User: The target is an EfeO-type cupredoxin-like domain-containing protein from Micrococcaceae, and the binder is a nanobody.

Target sequence: MKAIQARAALPLTAALLLVGCASGGGSPGASTAQGTATASATATETTTATTAGAAITIKDFDYGAPLTVAPGAVVTVTNKDTAGHTVTVDDGSAFDVNVRGNGGTATFTAPSLPGTYPYHCTYHPNMHGTLTVK

Starting nanobody: QVQLVEYGGGSVQAGGYLRLSCVASGSTSSIIITGWYRQAPGKERELVASITSGGSTNYADSVKGRFTISRDNAKNTVYLQMNSLKPEDTAVYYCAADSRLLPGGLYWGQGTQVTVSS

The two are predicted to dock like this:
Amino acid sequence: MKAIQARAALPLTAALLLVGCASGGGSPGASTAQGTATASATATETTTATTAGAAITIKDFDYGAPLTVAPGAVVTVTNKDTAGHTVTVDDGSAFDVNVRGNGGTATFTAPSLPGTYPYHCTYHPNMHGTLTVK
Amino acid sequence: QVQLVEYGGGSVQAGGYLRLSCVASGSTSSIIITGWYRQAPGKERELVASITSGGSTNYADSVKGRFTISRDNAKNTVYLQMNSLKPEDTAVYYCAADSRLLPGGLYWGQGTQVTVSS
Repeated sequence: MKAIQARAALPLTAALLLVGCASGGGSPGASTAQGTATASATATETTTATTAGAAITIKDFDYGAPLTVAPGAVVTVTNKDTAGHTVTVDDGSAFDVNVRGNGGTATFTAPSLPGTYPYHCTYHPNMHGTLTVK
Repeated sequence: QVQLVEYGGGSVQAGGYLRLSCVASGSTSSIIITGWYRQAPGKERELVASITSGGSTNYADSVKGRFTISRDNAKNTVYLQMNSLKPEDTAVYYCAADSRLLPGGLYWGQGTQVTVSS
């Protein structure tokens, strides 16, 4: 996903079959052409390995150490307090998850653009953390 | 779907200025962050600036103090004001949007050329 085809590099391996297949329906490779030039992006994305998701563990009304993740990483939040908590970005709406107490978990997708994203708990105004996307 | 179109590229002498616009259409309420990237010949595309739906901004170190990102929600437009331009700023500039419709990915515009001559 990342990146799919966003590399404007020319489609590279288009040396596939060039058959004028008529066809119905199929999407990939179906030459059911009509109409419009459709940009075919090459799928040669070098893996920018999106590391397995990162974790926030909430305990004692504290989010723990600041976390750094890759763009678009899945972040898993585990709440070890008995009280409920949220992980809510301070500005904007990039993420906002509610995590029930007593071992509850939730996930969110980190922003896709690099930056520093402070966050808080909407139930407990003194709880703050920082998510860095690099 | 979200579509992005960039405007405002062109040629200018070093020390000059340009203002780029990125106009979004489609499901624009789904956009949570908009950014400008650039790619110079032979280099990788890099983030230049971004702005969240709440207005918080982020800048690459190479452009801080010279470039300003801003937005006008009524026009679904994000601007990049580029001042004190240097030849090193020559690149194709792309608008990108992080949208709830494509988690973990970005929608991209087709790019606009900026050329800064010495």

How does this design sit on the target?

Expert: All structures and binding changes here are computational predictions, not observations. Residues are numbered sequentially along each chain, without an antibody numbering scheme.

In CDR1, I32 rests against target A94, and I33 against target P111, L113 and Y117. Framework L47 meets target P114. In CDR2, T52 and S56 hydrogen-bond to target D91, and N58 to the target's P114 backbone. In CDR3, D98 and G105 hydrogen-bond to target S112, R100 bonds to target S93, and L106 lies against target S112 and L113.

User: What happens with S53N in CDR2 and G105K in CDR3 together?

Expert: Predicted binding is improved, and both swaps enter the parent sequence, the best design so far. S53 only grazes target G92 and S93, whereas N53 rests on G92 and hydrogen-bonds to S93's backbone and side chain. K105 loses glycine's backbone bond to target S112. The pose shifts, bringing binder N58 against target G115 and into a bond with the target's T116 backbone. Asparagine's longer reach plausibly helps, but this step cannot separate the swaps.

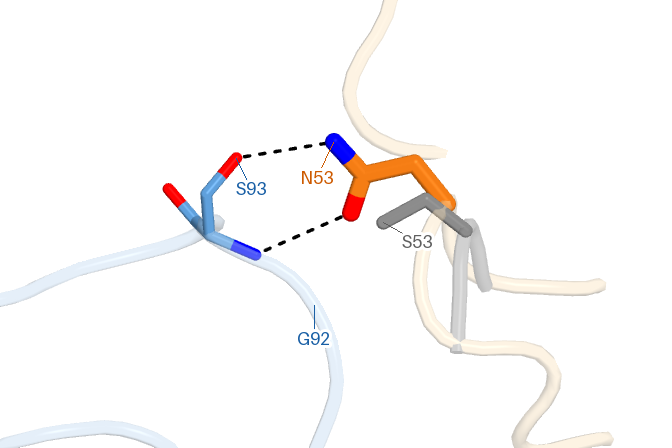
S53N beside target G92 and S93, with the old side chain gray, the new one orange and target residues blue. The close-ups each come from a single predicted structure, whose polar contacts are dashed; the text counts only contacts that most of the models share.

User: What about D98S in CDR3?

Expert: Predicted affinity is much lower, so D98 stays. The aspartate hydrogen-bonds to both the backbone and side chain of target S112; with serine, the binder cannot be placed reliably. Serine is probably too short to make both bonds.

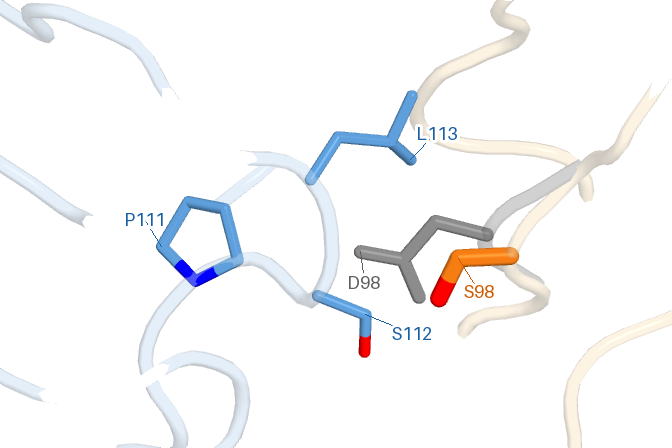
D98S overlaid on the earlier pose, near target P111, S112 and L113.

User: And T52I in CDR2 with L106F in CDR3?

Expert: The pair is expected to hurt badly and is dropped. In the parent sequence, T52 skims target D91 and Y117, while L106 lies against target S112 and L113. The variant has no dependable pose. Losing a hydroxyl near an aspartate or crowding in a ring could each be responsible.

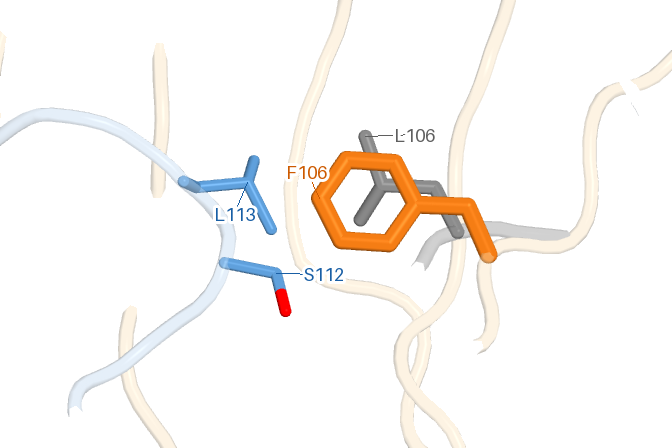
L106F overlaid on the earlier pose, beside target S112 and L113.

User: How does G54M in CDR2 fare?

Expert: It is a poorer predicted binder, so glycine stays. G54 brushes target D91 and G92, and methionine settles against G92, but the pose shifts. Binder D98 gains a bond to the target's L113 backbone, while I33 loses target P111, L47 loses target P114, and N53 loses its bond to the target's S93 backbone. Accommodating the bulk seems to cost more than it returns.

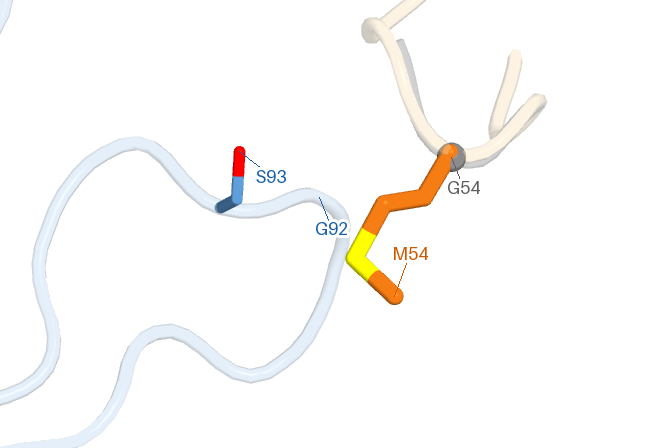
G54M near target G92 and S93, with the old binder overlaid on the new pose.

User: What does T34V in CDR1 do?

Expert: Predicted binding is essentially unchanged, and the parent sequence keeps T34. Both residues make only glancing contact with target L113, so exchanging a hydroxyl for a methyl apparently matters little here.

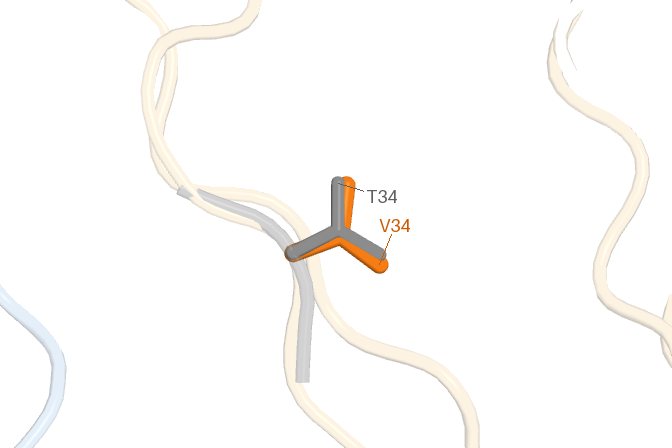
T34V, with no target residue close enough to be drawn.

User: And L102R in CDR3?

Expert: Predicted affinity is higher, and R102 joins the parent sequence. Neither leucine nor arginine touches the target consistently, so the contacts do not explain the gain.

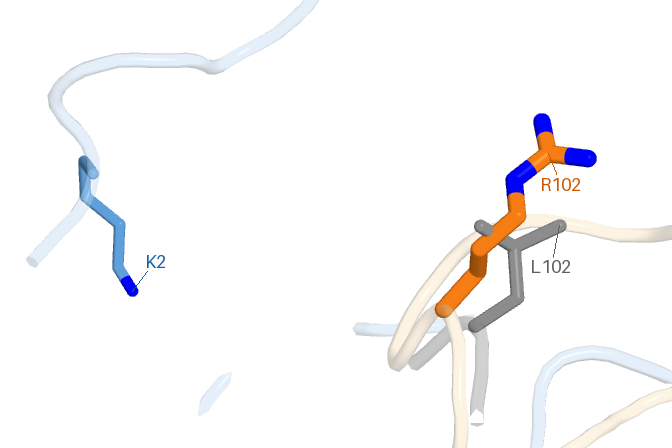
L102R, shown with target K2.

User: What follows from N58E in CDR2?

Expert: The variant is predicted to bind far more weakly, so N58 remains. Asparagine sits against target G115, while the glutamate version has no trustworthy placement. A longer, charged side chain may be hard to fit so near the target's backbone.

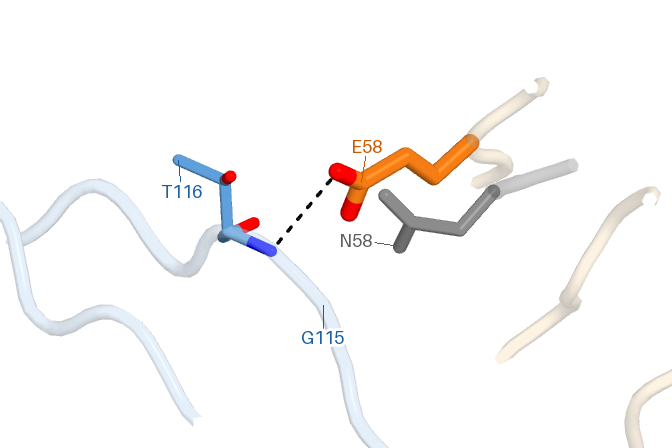
N58E beside target G115 and T116.

User: How about D98E in CDR3?

Expert: Predicted binding is reduced, and D98 stays. Glutamate keeps the hydrogen bonds to target S112, but the pose shifts: binder L47 gains target L113, while binder I33 loses target P111. The extra methylene probably displaces the binder, suggesting that length matters alongside the carboxylate.

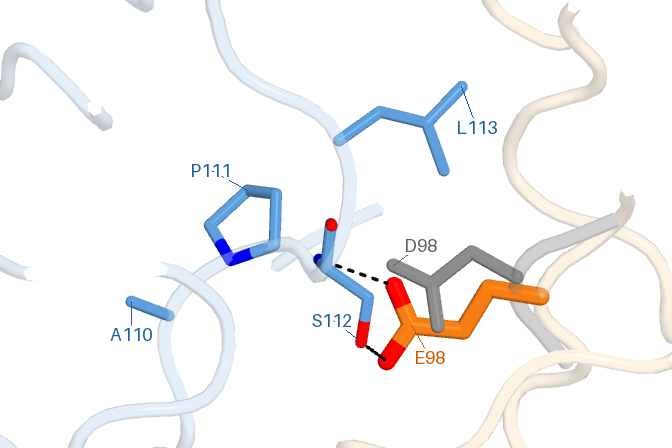
D98E with target A110, P111, S112 and L113.

User: What if a step combines G35E, in CDR1, with R100K, in CDR3?

Expert: That makes a much poorer predicted binder, and neither swap is kept. G35 lightly touches target L113, and R100 hydrogen-bonds to the backbone and side chain of target S93. The variant's placement is uncertain. Glutamate might bury a charge beside leucine, and lysine offers fewer hydrogen-bonding options than arginine, but neither effect is isolated.

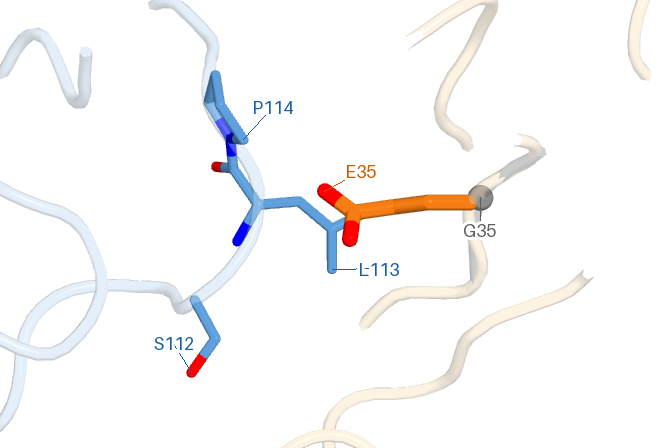
G35E overlaid on the earlier pose, near target S112, L113 and P114.

User: And S50D in CDR2 with D98W in CDR3?

Expert: Predicted binding is sharply reduced, so the parent sequence stands. S50 grazes target L113 and P114, D98 bonds to target S112, and no convincing pose emerges once both change. Losing D98 could suffice, given the earlier single swaps, though a charge beside nonpolar residues may also contribute.

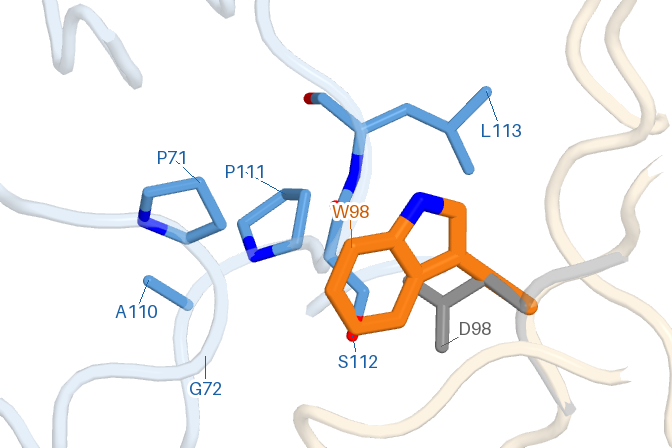
D98W overlaid on the earlier pose, among target residues including P111, S112 and L113.

User: What about S56G in CDR2?

Expert: Predicted affinity is about the same, and S56 is retained. Glycine gives up serine's hydrogen bonds to target D91, and binder P103 loses contact with target T109. Binder T52 gains a bond to the target's D91 backbone, which may compensate.

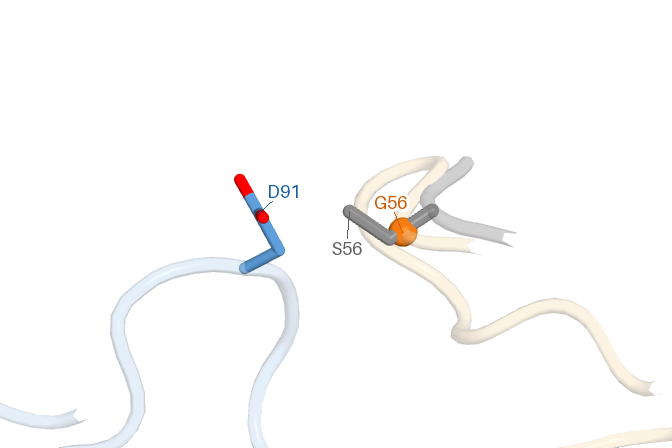
S56G beside target D91.

User: How does I32V in CDR1 turn out?

Expert: It is predicted to bind more tightly, so V32 enters the parent sequence. Isoleucine rests on target A94, while valine meets both S93 and A94. Being one carbon smaller may let it nestle closer to this target loop.

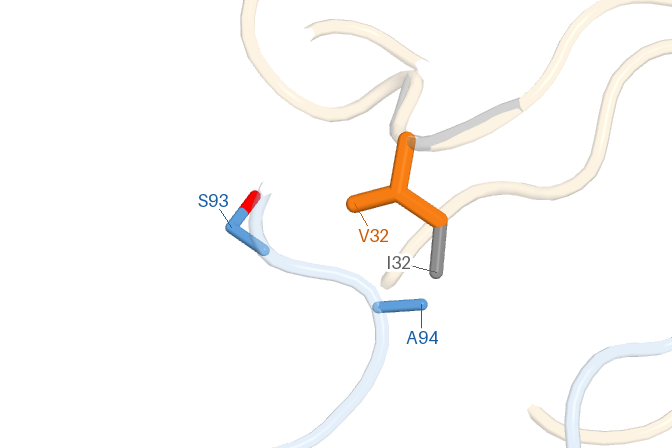
I32V near target S93 and A94, with the old binder overlaid on the new pose.

User: And V32Y at that same position?

Expert: This swap is expected to hurt greatly, so valine stays. Tyrosine still meets target S93 and A94, and binder D98 gains contact with target L113, so the contacts alone do not explain the drop. The ordering of valine, isoleucine and tyrosine suggests limited room.

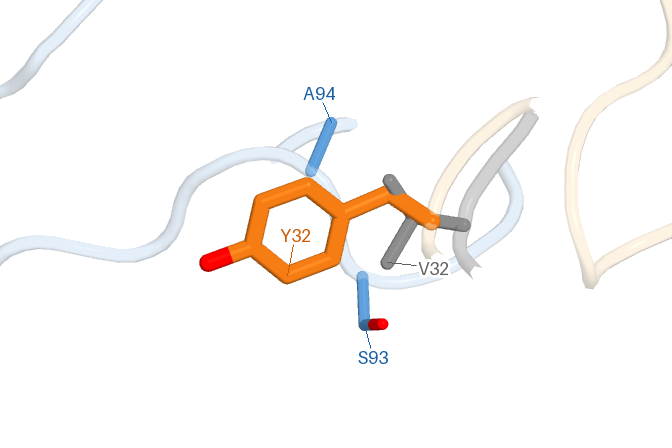
V32Y beside target S93 and A94.

User: What does I33F do, next door in CDR1?

Expert: Predicted affinity is far lower, and I33 is kept. Isoleucine nestles among target A94, P111, L113 and Y117, whereas the phenylalanine variant finds no reliable fit. This hydrophobic pocket probably cannot take a rigid ring.

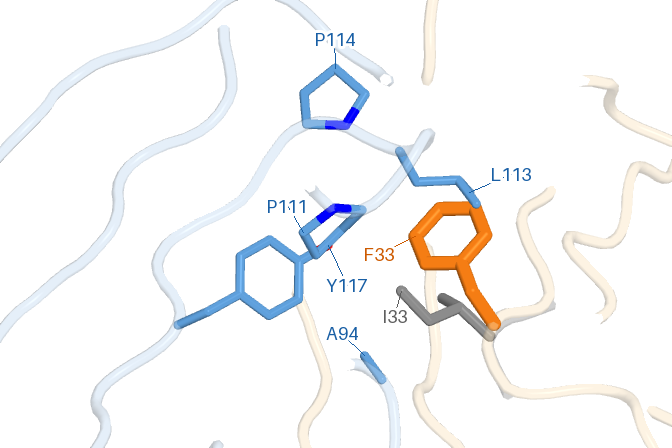
I33F overlaid on the earlier pose, with target A94, P111, L113, P114 and Y117.

User: And G55E in CDR2?

Expert: Predicted binding is effectively unchanged, so G55 stays. Either residue only brushes target D91, and binder R100 gains a bond to the target's S93 backbone without evident benefit. The glutamate may point toward solvent, avoiding repulsion from D91.

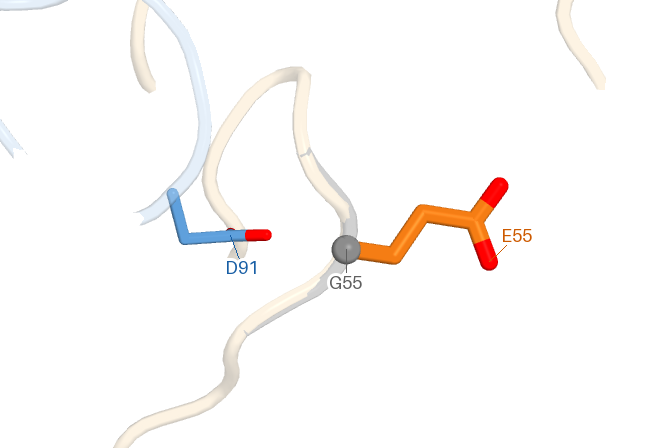
G55E near target D91, with the old binder overlaid on the new pose.

User: Which design is best overall?

Expert: The one carrying I32V, S53N, L102R and G105K is a far better predicted binder than the start, with a confidently modelled interface.

Final sequence: QVQLVEYGGGSVQAGGYLRLSCVASGSTSSIVITGWYRQAPGKERELVASITNGGSTNYADSVKGRFTISRDNAKNTVYLQMNSLKPEDTAVYYCAADSRLRPGKLYWGQGTQVTVSS

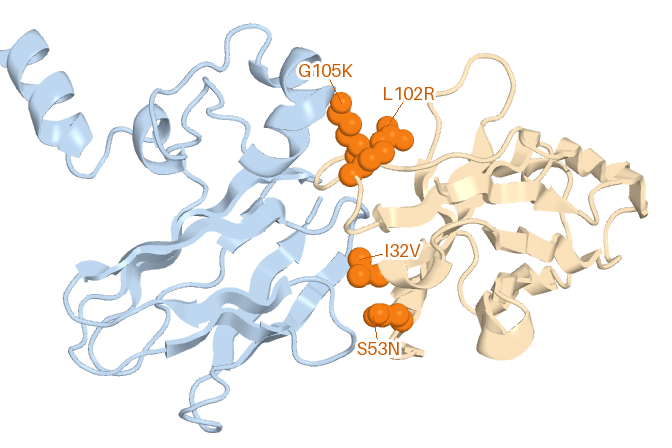
The final complex, with the target pale blue, the binder pale orange and side chains that differ from the start as orange spheres.

User: What does this target want from a binder?

Expert: The predictions favor nonpolar cover for the target's patch around P111, L113 and P114, supplied by binder I33, Y37, L47 and L106. Branched aliphatic residues suit CDR1, with valine at 32 and isoleucine at 33.

Around that patch, they favor well-placed polar groups: aspartate at 98 for target S112, and neutral asparagine over glutamate at 58. Binder N53 and R100 bond to target S93, though their individual value is not isolated. Binder T52 and S56 bond to target D91, but S56 appears dispensable. Arginine is favored over leucine at 102 without a clear structural reason.

The predictions argue against aromatic rings at binder positions 32 and 33, methionine's bulk at 54, a negative charge at 58, and either shortening or lengthening D98.